# Binding a loop-rich surface on a bacterial DUF4268 protein

The site on this bacterial DUF4268 domain-containing protein poses an awkward chemical problem. Much of it consists of glycine, alanine and serine in loops and strands, so a binder meets exposed backbone and relatively little greasy side chain. Covering that backbone displaces water, and its polar groups then need new partners.

All structures here are generated by models, and the binding effects are predicted from those interfaces rather than measured.

Target sequence: MTQKTSAKSEQYREYFQDLIDDLRIEHKFTSAKAGQPQNWYAFASGISGINYGANFCQGNKVRTELYIDFGSAEDNISCLNHFLESKKDIENEFGSDLSWEPIDGKRATRIAIYRDGSITTKKELVEIKSWHIENLLKFKSIFNKRLRQHLR

Starting binder, a 74-residue miniprotein: MLKRKYTKKELEDIVEFYLGMLAADGVPDEDIKEMKKIAKKWLKENVGKEESSISVNLSLNNALKDLLAKYFGQ

Here is the predicted structure of the unmutated complex.
């Protein structure tokens, strides 16, 4: 572990601490209490195999996502394709286009939204936090009900 | 759609990941401990059964339903 890795890890911990405090206190979205020192935070959906996530990505991008991994690439793709049948309705409810991703080289699939951003651009972190919160709430609101109906 | 037999290790990995996620999401240790007891019984009932991965995850969810409702009742 290098000093740069350790310093960046603490920037992530601080950001995610701030994010989860707001999500817990203001939105009752999570019971999480401790930020994490990596470039992502995952939130339980209440459905095994499904989580929601907030990420800092390569290429100065940030992501908010629904992550699908039941343990089989075929079932993960099948779930993604099911929601693709309602793509227009879902994107209308969401208020923007979404990225519908079979993940190359991985078993999991995801549905995501992206924006520009980096953990190192401190002046943007308040805006990025608001963006993560807004999209996490939308993902959960739109997808939890649809998932429970589909997976019955 | 595809059913296969799940090994003990594979079911343990599903349980461990899910309960770890719930713990990280702030479910109290007392409830995680109770979920572990339920998951052990669930695991014994499901080793070697032919199931889809969706069905495996749903049956685990159903086994934990009462505890999950405290945090994810929607």
């Amino acid at each position: 572990m290098t000093q740069k890795t350790s310093a960046k890890s603490e920037q992530y911990r601080e950001y995610f601490q701030d994010l989860i405090d707001d999500l817990r206190i203001e939105h009752k979205f999570t019971s999480a209490k401790a930020g994490q020192p990596q470039n992502w935070y995952a939130f339980a959906s209440g459905i095994s195999g499904i989580n929601y996530g907030a990420n800092f990505c390569q290429g100065n991008k940030v992501r908010t996502e629904l992550y699908i991994d039941f343990g089989s690439a075929e079932d993960n793709i099948s779930c993604l394709n099911h929601f693709l049948e309602s793509k227009k309705d879902i994107e209308n409810e969401f208020g923007s286009d979404l990225s519908w991703e079979p993940i190359d080289g991985k078993r999991a699939t995801r549905i995501a939204i992206y924006r520009d951003g980096s953990i190192t651009t401190k002046k943007e972190l308040v805006e990025i936090k608001s963006w993560h919160i807004e999209n996490l709430l939308k993902f959960k609101s739109i997808f939890n009900k649809r998932l429970r109906q589909h997976l019955r | 759609m595809l059913k296969r037999k799940y090994t003990k290790k594979e079911l343990e990995d599903i349980v461990e990941f899910y309960l770890g996620m719930l713990a990280a999401d702030g479910v109290p240790d007392e409830d995680i401990k109770e979920m572990k007891k339920i998951a052990k019984k669930w695991l014994k009932e499901n080793v070697g059964k032919e199931e889809s991965s969706i069905s495996v995850n749903l049956s685990l969810n159903n086994a934990l339903k009462d505890l999950l409702a405290k945090y994810f009742g929607q």

The binder starts with two helices against the site. From helix 1, Y18, M21 and D25 meet the target's A42–N51 stretch and T30–A32 loop. From helix 3, S53, I54, N57, L58, N61 and F72 span target A44–S48, F70–D75 and L151. Each trial makes one replacement in the current lead, the best design so far, and is compared with it.

## Trial 1: N61T

The N61T replacement in helix 3 is predicted to stabilize the complex. Binder N61 hydrogen bonds to the backbone of target G46 and S48 and rests against I47, whereas threonine keeps only the S48 bond. Elsewhere, binder D25 gains contact with target F43 and a bond to the A44 backbone, while binder S53 loses touch with target G71 and S72.

The shorter side chain may let helix 1 settle more favorably, since the local contacts alone do not explain the gain. N61T is carried forward.

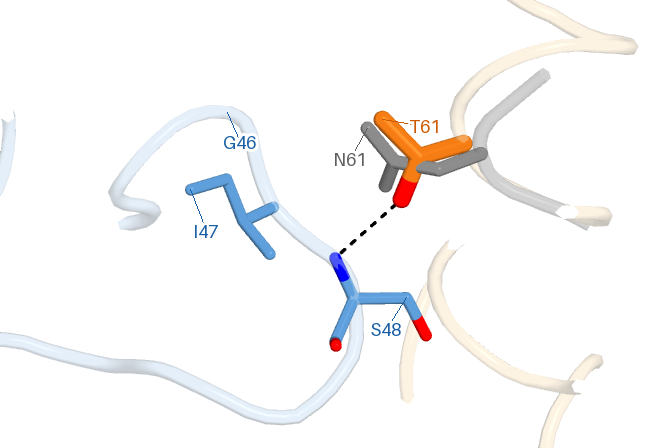
N61T beside target G46, I47 and S48, with the old side chain in gray, the new one in orange and target residues in blue. Dashes in these pictures mark polar contacts in a single prediction; the text counts only contacts that most of the models share.

## Trial 2: E51F

E51F, in the binder's second strand, is predicted to stabilize the complex further. Neither side chain makes a lasting contact with the target. The differences lie elsewhere: binder M1 meets target D75, binder Y18 adds a hydrogen bond to the target's I47 backbone, and binder S53 regains target G71.

The effect is presumably indirect, perhaps through the binder's own packing near helix 3. The current lead becomes N61T+E51F.

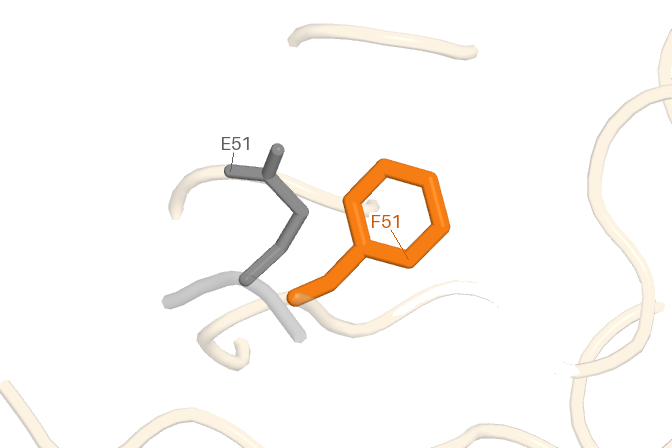
E51F, with no target residue near enough to be drawn.

## Trial 3: L58D

With L58D in helix 3, the prediction is a strongly destabilized complex. Leucine lies against target L151. Aspartate instead forms a salt bridge with target R13, in a different binding pose altogether.

A short carboxylate is probably a poor neighbor for L151, and an ion pair found in another pose does not make up for the original interface. The current lead keeps L58.

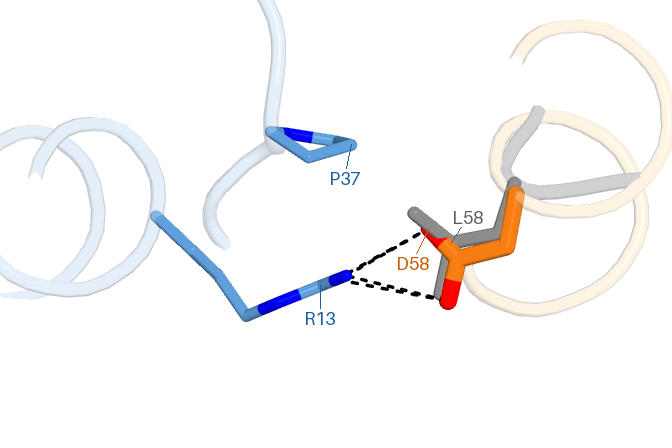
L58D with target R13 and P37, the old binder superimposed on the new pose.

## Trial 4: F72Y

Predicted stability is essentially unchanged by F72Y in helix 3. Both rings lie against target A44, S45 and G46, and the added hydroxyl finds no target partner. Binder D25 trades its bond to the target's A44 backbone for one from its own backbone to target T30.

A flat ring appears to suit these small residues with or without a hydroxyl. F72 stays.

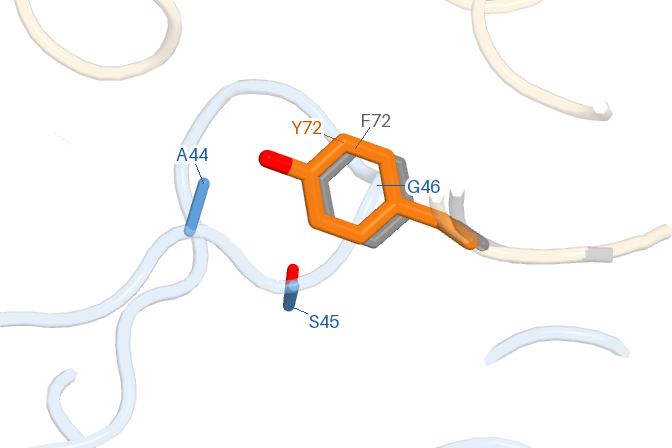
F72Y against target A44, S45 and G46.

## Trial 5: L60Q

L60Q, also in helix 3, is predicted to destabilize the complex severely. The leucine only grazes target S48, yet the glutamine variant cannot be placed reliably on the target.

So slight a contact does not explain the loss. Leucine may support the binder's hydrophobic core, a job that a polar amide does badly. The replacement is dropped.

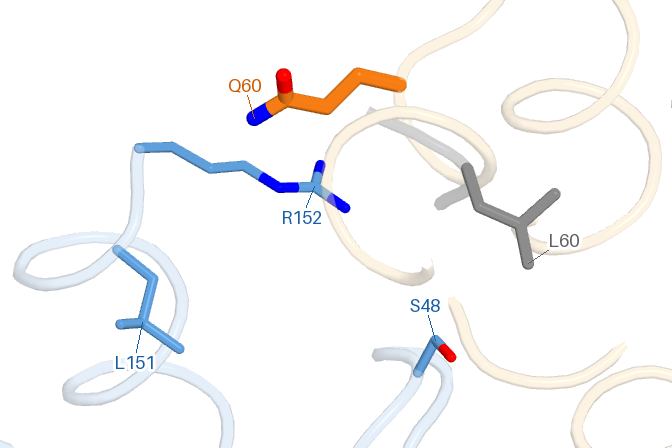
L60Q near target S48, L151 and R152, the variant superimposed on the earlier design's pose.

## Trial 6: N57Q

Lengthening a helix 3 amide with N57Q is predicted to destabilize the complex. Glutamine keeps asparagine's contacts, touching target S48 and F70 and hydrogen bonding to S48 and the F70 backbone. The backbones of binder I54 and Q74 gain bonds to target D75 and R148, respectively, but binder M21 loses target A42 and binder D25 loses target F43.

The extra methylene may preserve the local bonds at the expense of helix 1's fit. N57 is retained.

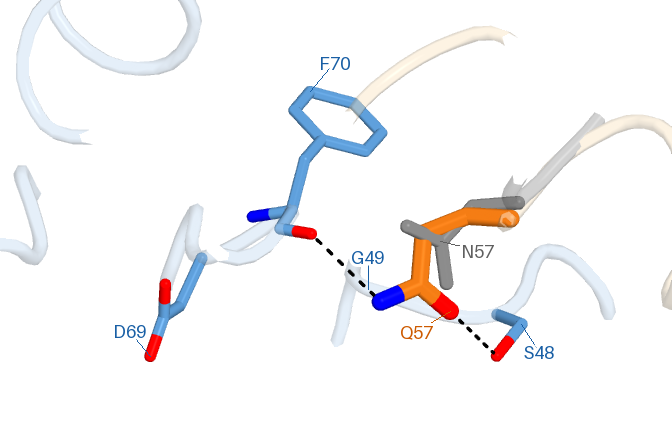
N57Q among target S48, G49, D69 and F70.

## Trial 7: F72E

A large predicted destabilization follows from F72E in helix 3. Phenylalanine covers target A44–G46, while glutamate leaves the binder without a dependable pose.

The likely cause is the loss of a broad nonpolar face, perhaps compounded by placing a charge where this stretch has no opposite charge to offer. The current lead stands.

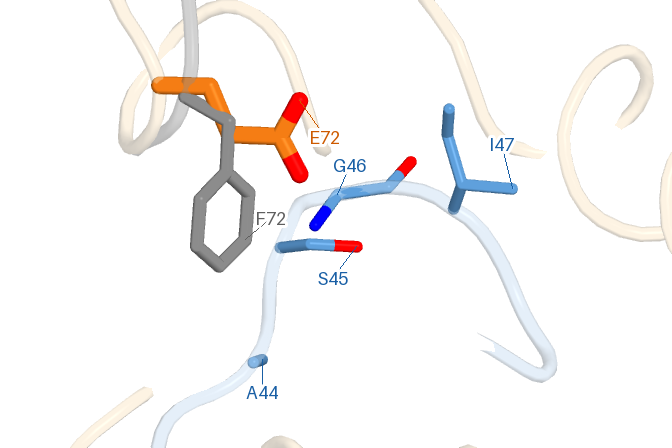
F72E by target A44, S45, G46 and I47, the variant superimposed on the earlier design's pose.

## Trial 8: D25M

D25M in helix 1 is predicted to destabilize the complex greatly. Aspartate hydrogen bonds to target T30 and the A44 backbone, touches F43 and A44, and pairs its own backbone with that of S31 and A32. Methionine keeps only the A44 packing. The pose shifts, bringing binder I54 onto target C79 and L147.

Methionine cannot replace the carboxylate's hydrogen bonds, and the backbone pairing may depend on them to hold it in register. D25 remains.

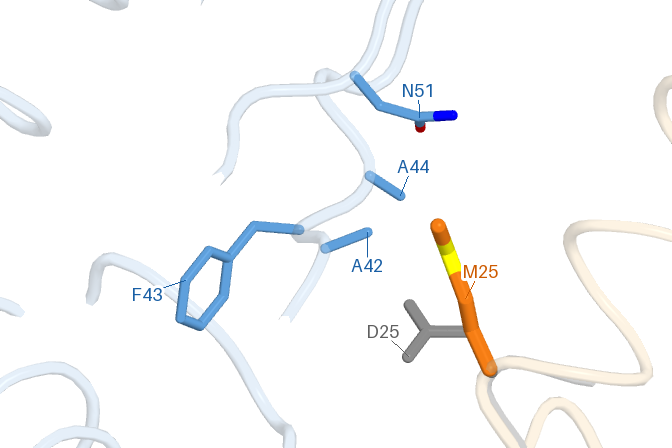
D25M with target A42, F43, A44 and N51, the old binder superimposed on the new pose.

## Trial 9: Y18N

The complex is predicted to be much less stable with Y18N in helix 1. Tyrosine lies on target I47 and S48 and hydrogen bonds to the G46 and I47 backbone. Asparagine touches S48 and bonds to the G49 backbone instead. In the shifted pose, binder R4 and Y6 engage target D75, but binder M21 leaves target A44 and binder D25 loses its pairing with target S31.

Tyrosine seems to supply reach and packing surface that a short amide lacks. Y18 is kept.

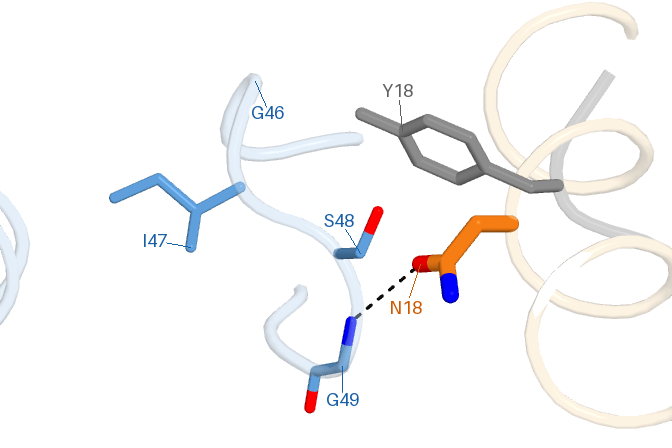
Y18N beside target G46, I47, S48 and G49.

## Trial 10: L68F

Enlarging a helix 3 side chain with L68F is predicted to destabilize the complex sharply. Leucine just brushes target G46, and phenylalanine presses on it more fully. Meanwhile, binder F72 loses target S45 and binder S53 loses target G71.

The ring may crowd F72, one helical turn away, although these modest contact changes do not fully account for so large a loss. The current lead keeps L68.

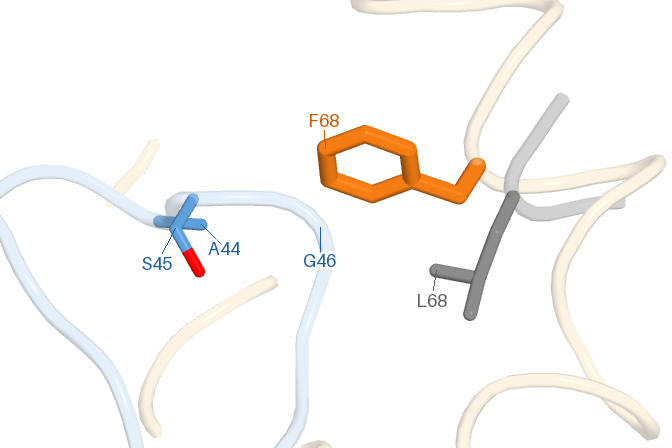
L68F near target A44, S45 and G46.

## Trial 11: S53M

For S53M in helix 3, the predicted destabilization is large. Serine nestles against target F70, G71, S72 and D75, bonding to D75 through both its hydroxyl and its backbone. Methionine touches F70, D75, S78 and C79 but makes neither bond. The binder shifts, and its M21 comes away from target A42 and A44.

A small hydrogen-bond donor probably fits beside this carboxylate in a way that a long nonpolar chain cannot. S53 stays.

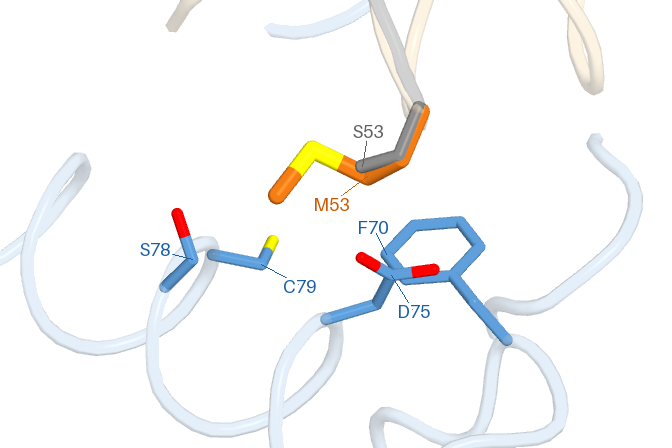
S53M with target F70, D75, S78 and C79, the old binder superimposed on the new pose.

## Trial 12: D25Y

D25Y in helix 1 is predicted to destabilize the complex heavily. Tyrosine touches target A44 and hydrogen bonds to N51, but gives up aspartate's bonds to T30–A32 and A44. The pose moves, with binder R4 forming a salt bridge to target D75 and binder M21 losing target A42.

Being able to hydrogen bond is apparently not enough, as this hydroxyl sits much farther from the helix than the carboxylate does. The replacement is not kept.

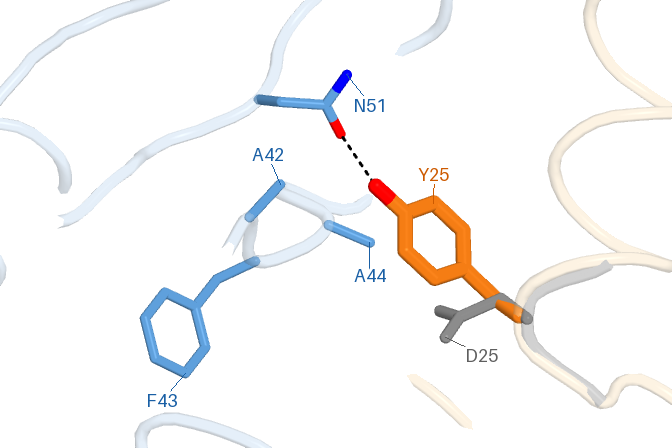
D25Y with target A42, F43, A44 and N51, the old binder superimposed on the new pose.

## Trial 13: D25H

Histidine at the same position, D25H, also brings a major predicted destabilization. It holds no steady target contact in place of aspartate's network. As the pose shifts, binder Y18 loses target I47, and binder M1 moves from target D75 to C79, H82 and H150.

Together with methionine and tyrosine, this suggests a need for aspartate's compact shape, its charge or both. The current lead is unchanged.

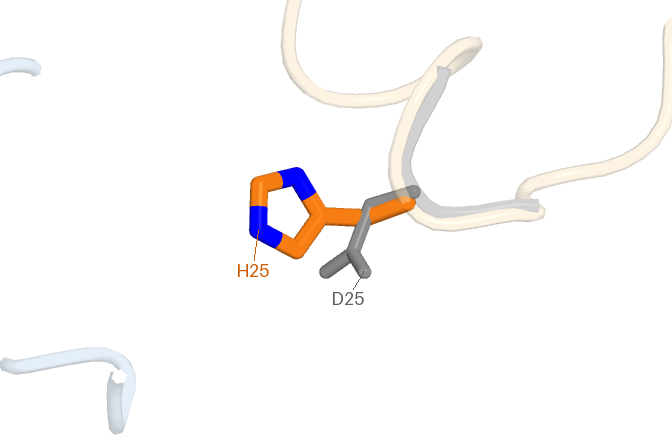
D25H, the old binder superimposed on the new pose, with no target residue near enough to be drawn.

## Trial 14: N57G

Removing a helix 3 side chain with N57G is predicted to destabilize the complex markedly. Asparagine links target S48 and F70, whereas glycine scarcely reaches S48. Binder I54 and T61 gain packing on target L151 and S48, respectively, but binder Y18, M21 and S53 each lose a contact.

Glycine removes the bridging amide and may also loosen the helix. Given the glutamine result, both the amide and its reach seem to matter. N57 remains.

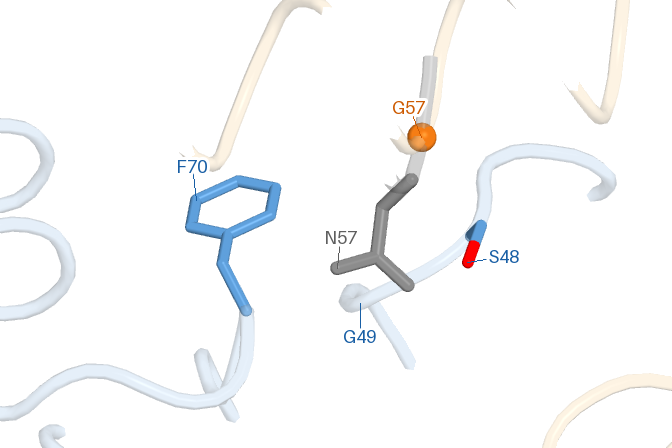
N57G near target S48, G49 and F70.

## Trial 15: L2V

L2V, in the binder's N-terminal loop, leaves predicted stability about the same. Leucine has no persistent target contact in the current lead, and valine only skims target E74.

This position probably lies too far toward the edge for a small change in shape to count. L2 is retained.

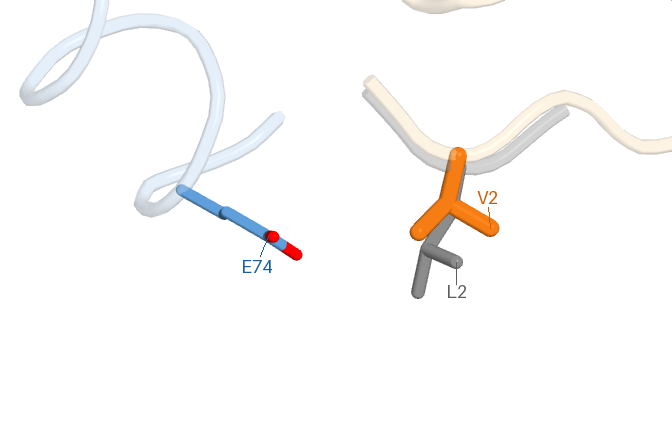
L2V near target E74.

## Trial 16: F72Q

The helix 3 replacement F72Q is predicted to destabilize the complex drastically. The ring's cover of target A44–G46 is removed, and no trustworthy pose emerges.

Because neutral glutamine fares as glutamate does, charge alone is an unlikely explanation. Both lack the aromatic face shared by phenylalanine and tyrosine. The current lead keeps F72.

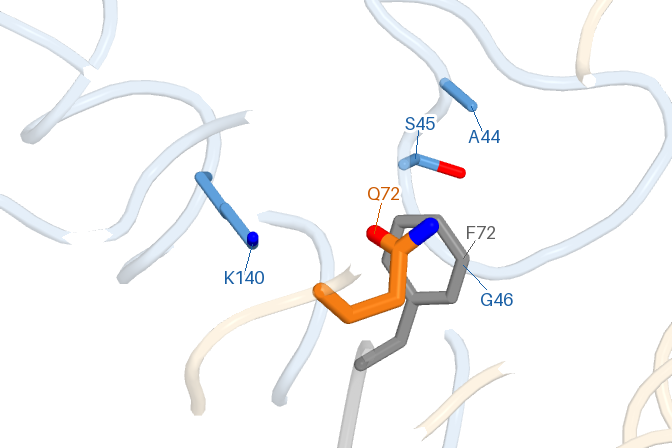
F72Q by target A44, S45, G46 and K140, the variant superimposed on the earlier design's pose.

## Trial 17: M21Y

Placing a ring in helix 1 with M21Y is predicted to make the complex far less stable. Methionine lies across target A42, A44 and N51, while tyrosine touches only N51. Binder Y18 also loses its bond to the target's I47 backbone, and binder S53 loses target G71.

A flexible chain can presumably follow the surface of the two alanines better than a rigid ring. M21 stays.

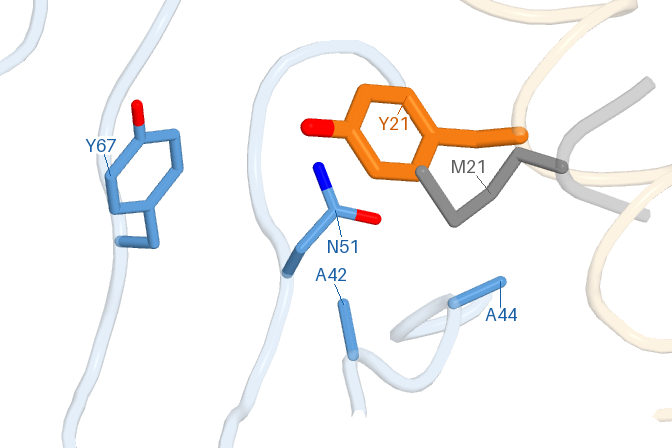
M21Y among target A42, A44, N51 and Y67.

## Trial 18: L2F

L2F in the N-terminal loop has no appreciable predicted effect on stability. Where leucine makes no steady contact, phenylalanine brushes target E74. Binder M1 loses target D75, and the backbone of binder Q74 gains a bond to target R148.

With smaller and larger side chains both tolerated, this position seems to contribute little. The replacement is not adopted.

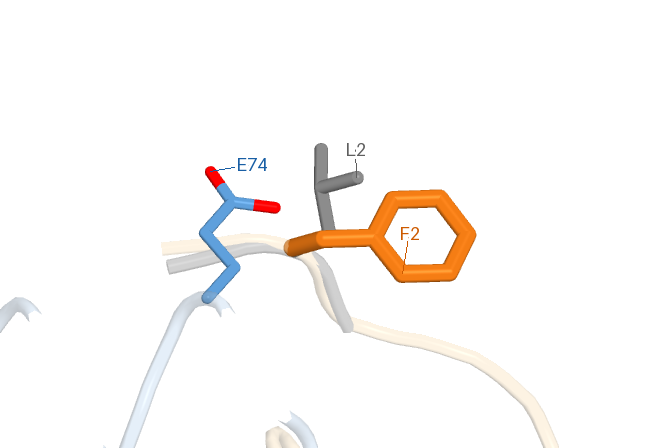
L2F near target E74.

## Trial 19: L58R

With L58R in helix 3, the complex is predicted to be about as stable as the current lead. Arginine rests on target L151, as leucine does.

Its long aliphatic stem can plausibly supply the packing while holding the charge toward solvent, which short aspartate cannot do. L58 is kept.

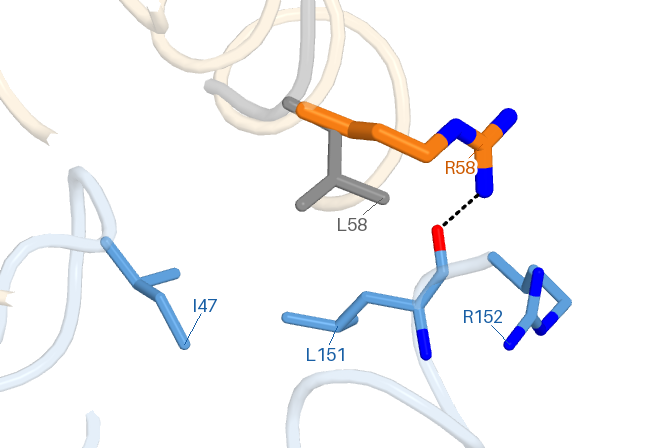
L58R near target I47, L151 and R152.

## The resulting design

The best design overall is N61T+E51F. It is predicted to form a much more stable complex than the starting binder, and its interface is modelled with confidence.

Final sequence: MLKRKYTKKELEDIVEFYLGMLAADGVPDEDIKEMKKIAKKWLKENVGKEFSSISVNLSLTNALKDLLAKYFGQ

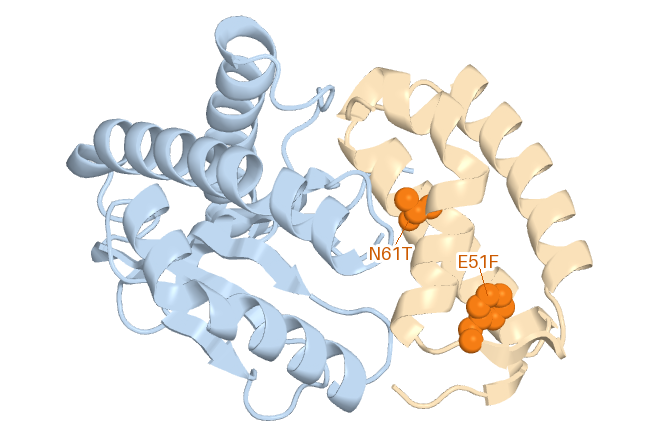
The whole final complex, with the target in pale blue, the binder in pale orange and the side chains changed by N61T+E51F as orange spheres.

## What this target wants from a binder

The predictions favor precisely sized polar side chains at the binder's hydrogen-bonding positions. These are aspartate at 25 for target T30–A32 and A44, serine at 53 for target D75, and asparagine at 57 between target S48 and F70. At binder position 61, threonine is preferred to asparagine beside the target's S48 backbone.

Around these bonds, they favor close cover of the target's small residues: binder Y18 on G46–S48, flexible binder M21 on A42 and A44, and phenylalanine or tyrosine at binder position 72 on A44–G46. Binder I54 lies on target F70 and D75 but is untested. Binder position 58 accepts leucine or arginine against target L151, and position 2 is permissive. Binder F51 and L60 appear to help indirectly.

The predictions argue against added bulk at binder positions 21, 25, 53 and 68, a shorter side chain at 18, glutamine or glycine at 57, aspartate at 58, glutamine at 60, and loss of the ring at 72. New salt bridges or extra packing bring no predicted benefit here when they displace the binder from its pose.